Student: The target is a putative polyhydroxyalkanoate system protein from Oxalobacteraceae: MADISITQQHSLSPDAARSAAQKVADKLAGEYGLHCKWEGNVLRFDRSGVEGSLALHERQAALRIKLGFLMSAFASTIEQKVAESMRKVFTGP

The starting nanobody is: QLQLVESGGGLVQAGGSMRLSCAASRNINYDIMGWHRQAPGKQRELVAKIFADLTHYADSVKGRFTISRDNTKNTVYLQMNSLKVEDTAVYYCAASLSLDDSLYWGQGTQVTVSS

This is the structural model for those sequences.
Amino acid sequence: MADISITQQHSLSPDAARSAAQKVADKLAGEYGLHCKWEGNVLRFDRSGVEGSLALHERQAALRIKLGFLMSAFASTIEQKVAESMRKVFTGP
Amino acid sequence: QLQLVESGGGLVQAGGSMRLSCAASRNINYDIMGWHRQAPGKQRELVAKIFADLTHYADSVKGRFTISRDNTKNTVYLQMNSLKVEDTAVYYCAASLSLDDSLYWGQGTQVTVSS
């Protein structure tokens, strides 16, 4: 099993942060077939072999992903791609 | 029922290139697809696998082989460059389904690299 943990700093308003998180979720859902749902300020996503959450806080977004056996070979690449996506969507003007 | 059909194998000189194809009988967009190979007298080994835009390669082929996919054709490719005699093997396409632990295998295609 592999665990990915990324914290992204941001200065977005609550609505903008939620919009940014939705952009990350849409990319994950479309590219990897994940099911996503909001539970308060936490966006949860999963499919067989992948489980994760993106928690929105006032000045940061915290992403955690757990990968099952078959997906763990991709962990480094997933971490790199997700970190870049979070940086792009959360550090805009 | 998922069926996988490999093509593109054959004879090639060392240093040459070859592209293998694996046609799937249905949509494979959310499956883990891969190429494995088995040289005479050896166990089958992973060469490369792909899931969406994510790729993974065995150390022995990294930098020389590229796995890719065409979602509109339900096809996975293996581009093999800078081929070596030790790349000689039967190459198998494989799928790992998200709802099933089993690997589904194609029939294999022979790649022979001559010096």

Tutor: Every structure and binding outcome here is a prediction, with no measurement behind it.

Student: Numbering each chain sequentially, the first variant changes the binder's A to Y at position 52 and L to N at position 54. Both old CDR2 residues touch target Y32, and the leucine also meets target F74, T77, I78 and K81. Is this an improvement?

Tutor: No, it's predicted to be a large step backward, with no reliable binding pose. Lost hydrophobic contact or crowding by tyrosine could be responsible. The start remains the working design.

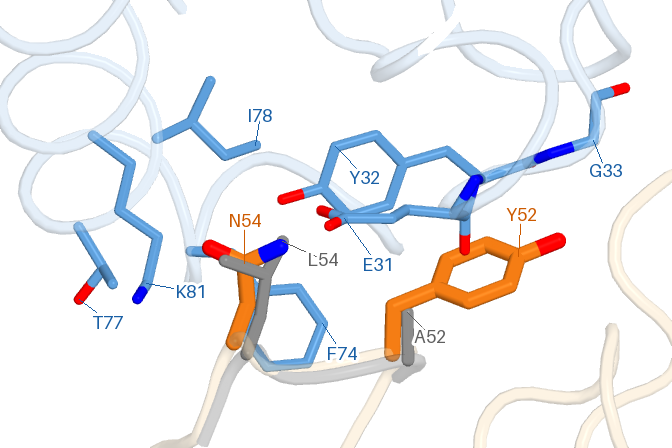
Edits at 52 and 54 overlaid on the earlier pose near target Y32 and F74, with old side chains gray, new ones orange and target residues blue. Dashes in these pictures mark polar contacts in a single prediction; some don't hold up in repeat predictions, and the text doesn't count them.

Student: Take N to R at position 29 in CDR1 and S to D at position 98 in CDR3. The asparagine has no stable contact, and the serine grazes target S48. Is predicted binding preserved, improved or reduced?

Tutor: Improved, in the prediction, so both edits enter the working design. Arginine hydrogen-bonds to the target's G30 backbone, and aspartate forms a salt bridge with target R47. Either could account for the gain.

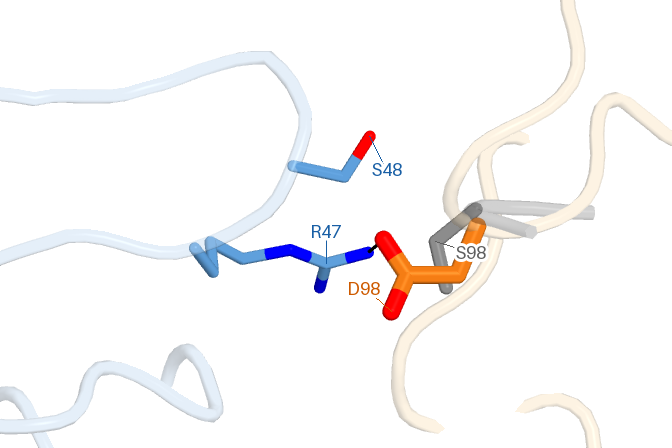
S to D at position 98, with target R47 and S48.

Student: Do R to D at position 29 and I to M at position 32 strengthen modelled binding? The arginine bonds to target G30, and the CDR1 isoleucine rests against target L70 and M71.

Tutor: No, predicted binding stays about the same, and neither edit is kept. Methionine adds target F74 and binder L54 reaches target Y32, perhaps offsetting the lost G30 bond and R47 salt bridge.

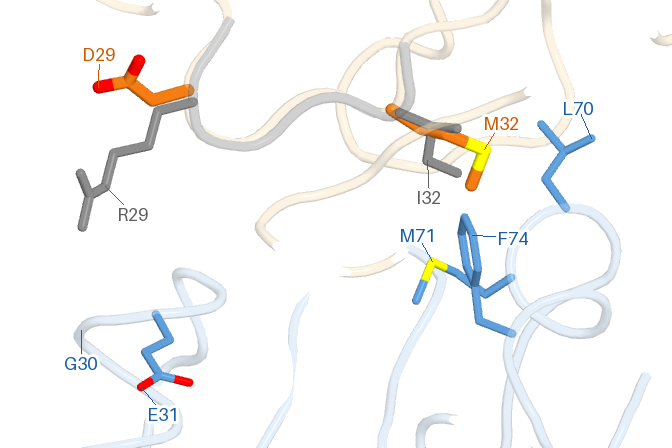
Edits at 29 and 32, with target G30, L70, M71 and F74.

Student: Give me a call on D to P at position 98 and D to T at position 101. The first aspartate pairs with target R47, and the second skims target L70.

Tutor: Cut; modelled binding worsens sharply, and the pose becomes uncertain. Proline may bend CDR3 unfavorably, though its effect isn't isolated.

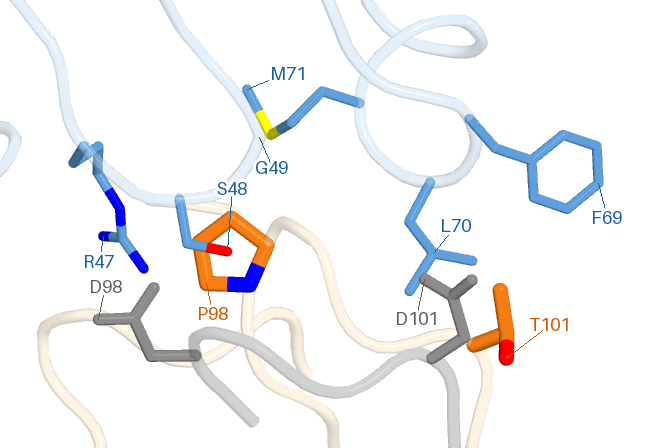
Edits at 98 and 101 overlaid on the earlier pose, near target R47 and L70.

Student: Would F to L at position 51 be expected to raise or lower binding? This CDR2 ring lies against target Y32, R47, M71 and F74.

Tutor: Lower it, by prediction, so phenylalanine stays. Leucine holds target M71 and F74 but misses Y32 and R47, suggesting that it takes a broad ring to span this patch.

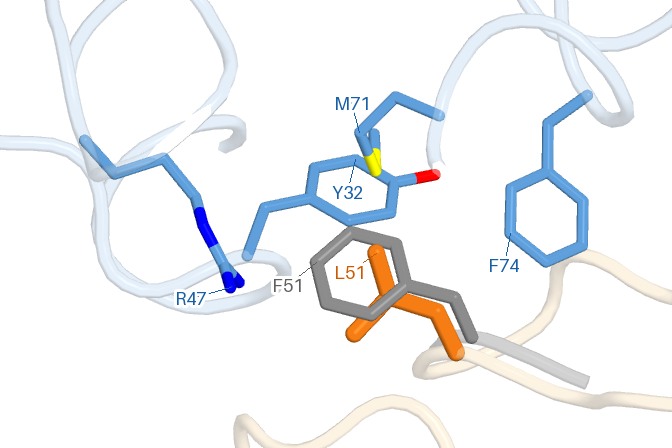
F to L at position 51, with target Y32, R47, M71 and F74.

Student: Say what D to N at position 98 does, given the aspartate's salt bridge to target R47.

Tutor: Nothing notable; the predicted interaction holds. The asparagine has a backbone hydrogen bond with target S48 instead, so the charge seems dispensable. The working design retains aspartate.

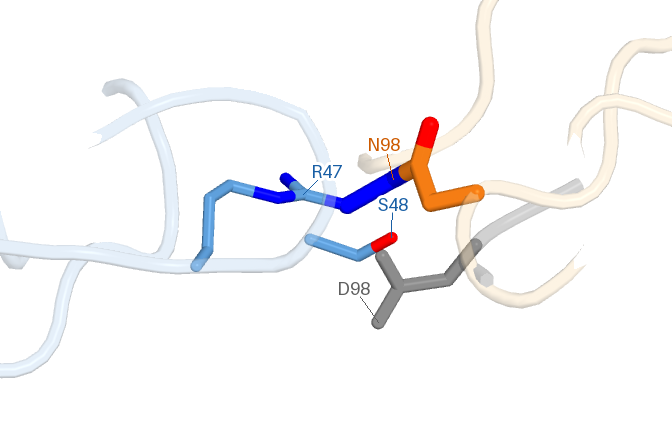
D to N at position 98, with target R47 and S48.

Student: Is Y to N at position 30 with D to E at position 53 an improvement? The CDR1 tyrosine touches target Y32 and G33 and hydrogen-bonds with G30 and R47. The CDR2 aspartate bonds to target Y32.

Tutor: No, it's a predicted step backward. Asparagine retains only the backbone bond with target R47, and binder D98 loses its salt bridge. Glutamate still bonds to target Y32 and pairs with K81, though near the negative E31. Losing the ring is a plausible cause, and both edits are dropped.

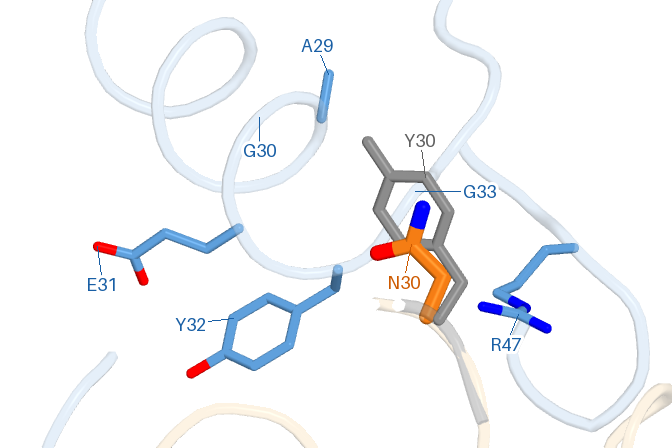
Y to N at position 30, with target G30, Y32, G33 and R47.

Student: How does binding fare after Y to Q at position 30 and L to K at position 54? They replace that same tyrosine and the leucine against target F74, T77, I78 and K81.

Tutor: It's greatly reduced in the prediction, and no convincing pose emerges. Besides the missing ring, a positive charge among hydrophobic residues and beside target K81 is probably costly.

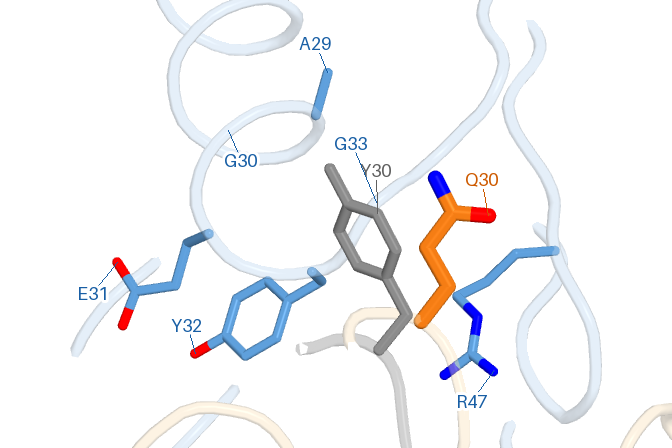
Y to Q at position 30, with target G30, Y32, G33 and R47.

Student: Does L to G at position 54 alone strengthen predicted binding? The leucine covers the target helix from F74 to K81.

Tutor: No, computed binding gets far weaker, without a dependable pose. This isolates the leucine's importance: glycine offers the helix no side chain and may also loosen CDR2.

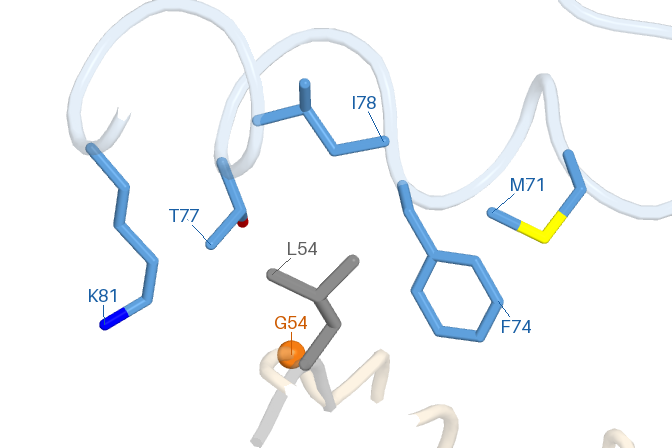
L to G at position 54 overlaid on the earlier pose, near target F74, T77, I78 and K81.

Student: Keep, cut or indifferent on F to T at position 51 with A to F at position 52? Both old residues touch target Y32, and the phenylalanine also meets target R47, M71 and F74.

Tutor: Cut; predicted binding worsens greatly, and the binder can't be placed reliably. A ring one position along apparently cannot stand in for the original.

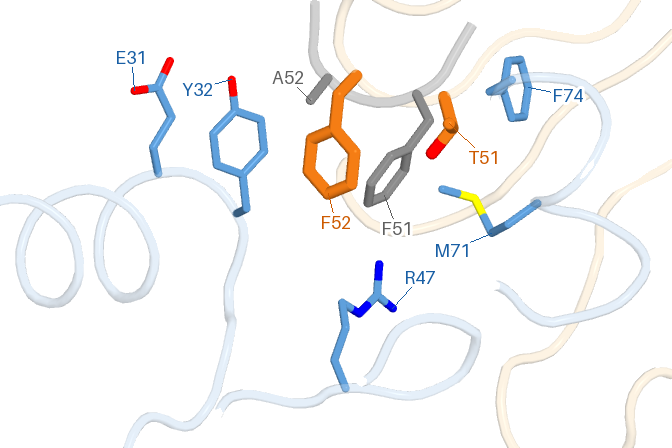
Edits at 51 and 52, with target Y32, R47, M71 and F74.

Student: Would F to D at position 51 and S to N at position 96 be expected to raise or lower binding? They replace that same ring and a CDR3 serine brushing target L70.

Tutor: They are predicted to lower it greatly. There is no trustworthy pose to inspect, but burying a charge against target M71 and F74 is probably unfavorable.

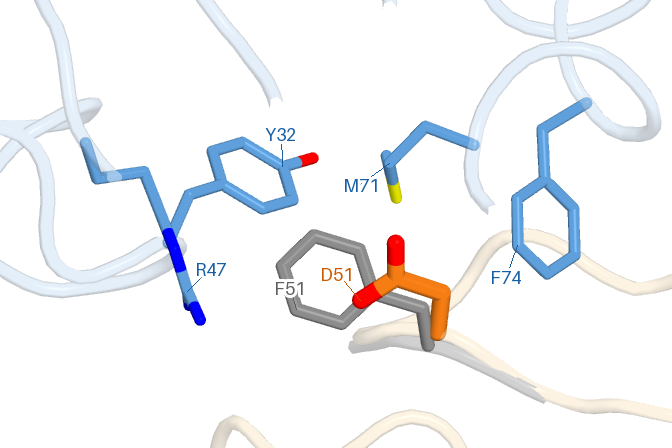
F to D at position 51 overlaid on the earlier pose, near target Y32, M71 and F74.

Student: Say what D to I at position 98 and D to G at position 100 do. The former aspartate pairs with target R47, while the latter only just reaches target L70.

Tutor: They loosen the predicted interaction severely and leave the pose unresolved. Since asparagine is tolerated at 98, losing that charge seems an insufficient explanation. The branched side chain or the flexible glycine may reshape CDR3.

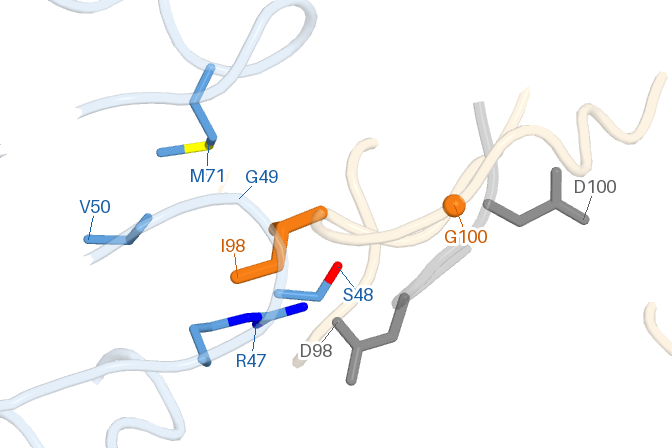
Edits at 98 and 100 overlaid on the earlier pose, near target R47, S48 and G49.

Student: Is I to L at position 32 an improvement? The isoleucine contacts target L70 and M71.

Tutor: Yes, a predicted improvement, and it joins the working design. Leucine touches target L70 and F74. Binder L97 gains a backbone hydrogen bond with target R47, while binder D98 loses its salt bridge. Methionine also reaches F74, in a variant with no net gain, so leucine's particular shape may matter.

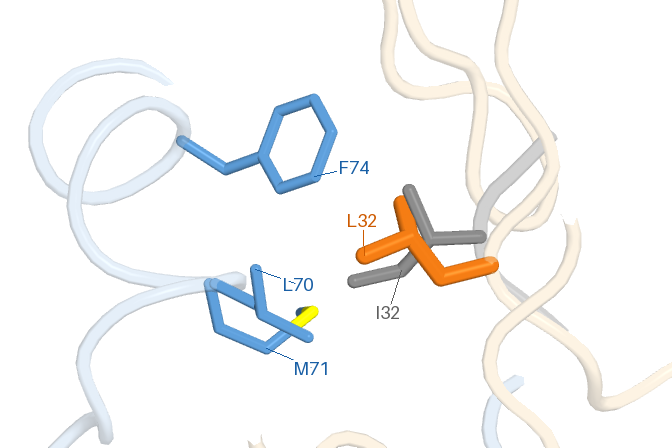
I to L at position 32, with target L70, M71 and F74.

Student: Is computed binding preserved, improved or reduced after H to Q at position 56 and L to N at position 99? The CDR2 histidine meets target A73 and F74, and the CDR3 leucine meets target R47 and M71.

Tutor: Reduced, by prediction, so neither is kept. Glutamine holds only target A73, asparagine shifts to target G49, and binder L97 loses its backbone bond. Thinner hydrophobic coverage probably contributes.

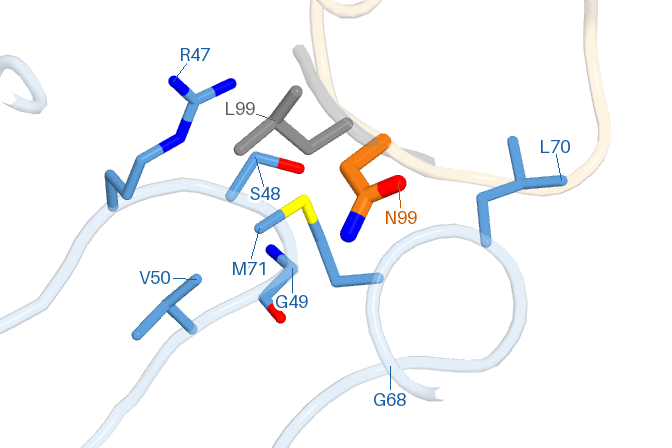
L to N at position 99, with target R47, G49 and M71.

Student: Do D to G at position 101 and S to P at position 102 strengthen predicted binding? In CDR3, the aspartate grazes target F69 and L70, and the serine has no lasting contact.

Tutor: Yes, they strengthen modelled binding, and both are carried forward. Their own contacts don't explain it, as glycine skims target L70 and proline has no consistent partner. However, binder D100 now hydrogen-bonds to target S48 and nestles against S48 and G49, though binder Y30 loses contact with target E31. The pair may favor a better loop shape.

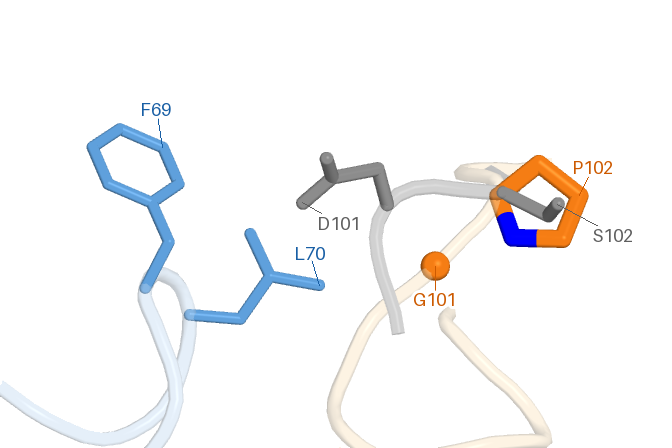
Edits at 101 and 102, with target F69 and L70.

Student: What's your call on T to V at position 55, where the CDR2 threonine lightly touches target F74?

Tutor: Indifferent; predicted binding is flat, and threonine stays. The similarly sized valine makes the same glancing contact, so the hydroxyl seems unimportant.

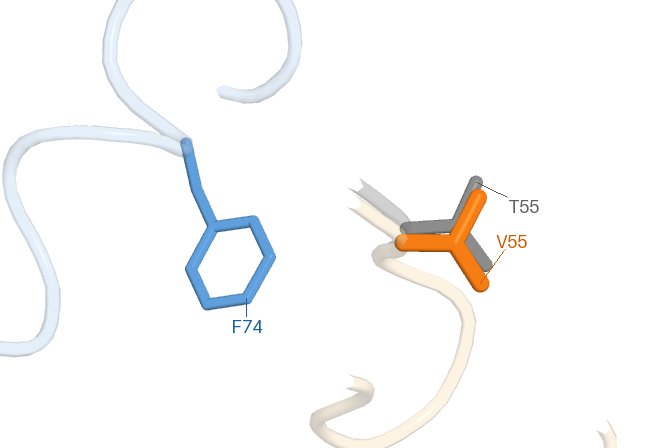
T to V at position 55, with target F74.

Student: Would D to T at position 98 and L to D at position 99 be expected to raise or lower binding? The aspartate now rests on target S48. The leucine touches target R47 and M71 and bonds with S48, backbone to backbone.

Tutor: Lower it, as modelled. Threonine only brushes target S48 and L70. The new aspartate keeps a bond to target S48, contacts G49 and G68 through L70, and hydrogen-bonds to the backbone of F69, L70 and M71. Yet binder L97 and D100 lose their hydrogen bonds. The new contacts apparently don't repay those losses and the missing leucine.

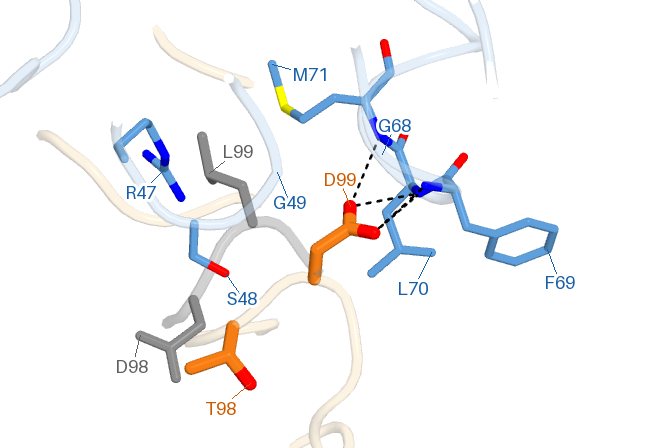
Edits at 98 and 99, with target R47, S48 and G68 through M71.

Student: Is A to I at position 52 with D to S at position 53 an improvement? The alanine touches target Y32. The aspartate bonds to that tyrosine and pairs with target K81, close to the negative E31.

Tutor: No, it's a large predicted step backward. Isoleucine still touches target Y32, but serine makes no stable contact. Binder R29 also loses its hydrogen bond, and binder D100 its packing against target S48. Lost polar anchoring, extra bulk at 52, or both could explain it.

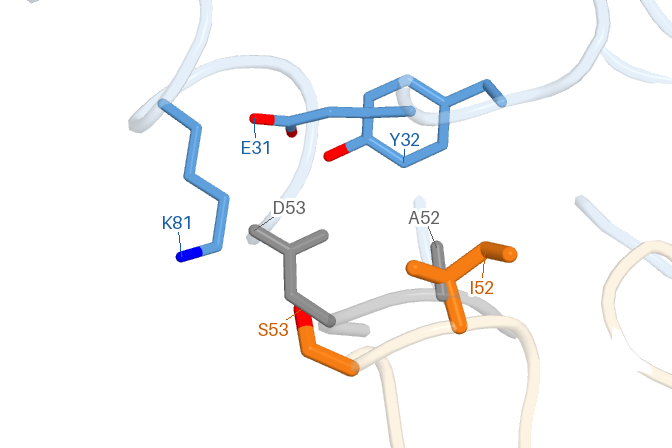
Edits at 52 and 53, with target E31, Y32 and K81.

Student: Is modelled binding preserved, improved or reduced after L to D at position 32 and F to G at position 51? The leucine meets target L70 and F74, and the ring meets target Y32, M71 and F74.

Tutor: Predicted binding is greatly reduced, with no credible pose. Neither a charge nor a bare backbone is likely to cover that hydrophobic surface.

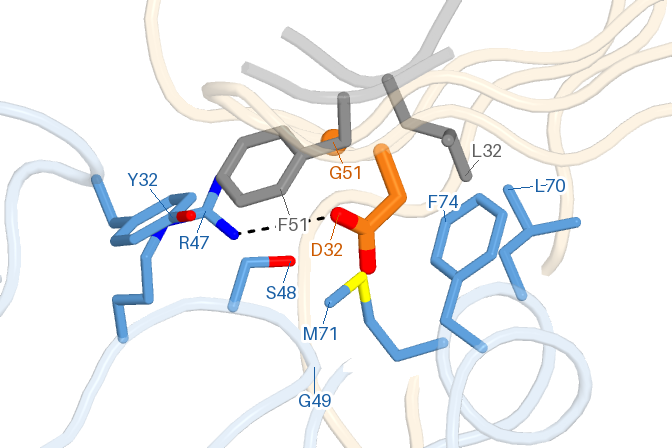
Edits at 32 and 51, with target Y32, L70, M71 and F74.

Student: Which design comes out best overall?

Tutor: The working design carrying R29, L32, D98, G101 and P102. It is predicted to bind far better than the start, with moderate confidence in its interface. Its sequence is: QLQLVESGGGLVQAGGSMRLSCAASRNIRYDLMGWHRQAPGKQRELVAKIFADLTHYADSVKGRFTISRDNTKNTVYLQMNSLKVEDTAVYYCAASLDLDGPLYWGQGTQVTVSS

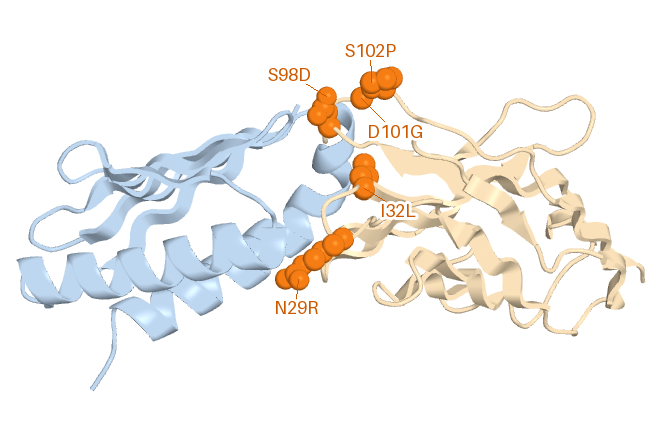
The final complex, with the target pale blue, the binder pale orange and side chains that differ from the start as orange spheres.

Student: What does this target want from a binder?

Tutor: The predictions favor hydrophobic cover for the target's helical Y32, L70, M71, F74 and I78. Single edits support binder L32, the ring of F51 and L54. Paired edits suggest, less firmly, keeping the binder's aromatic Y30, small A52, H56 and hydrophobic L99, plus D53 to engage target Y32 and K81.

Along target R47 to G49, they favor hydrogen bonds from CDR3, perhaps positioned by binder G101 and P102. Position 98 accepts aspartate or asparagine, so its salt bridge looks optional. They disfavor shrinking the hydrophobic anchors or making them polar or charged, and variants with bulk at 52, or proline or isoleucine at 98, also fare poorly.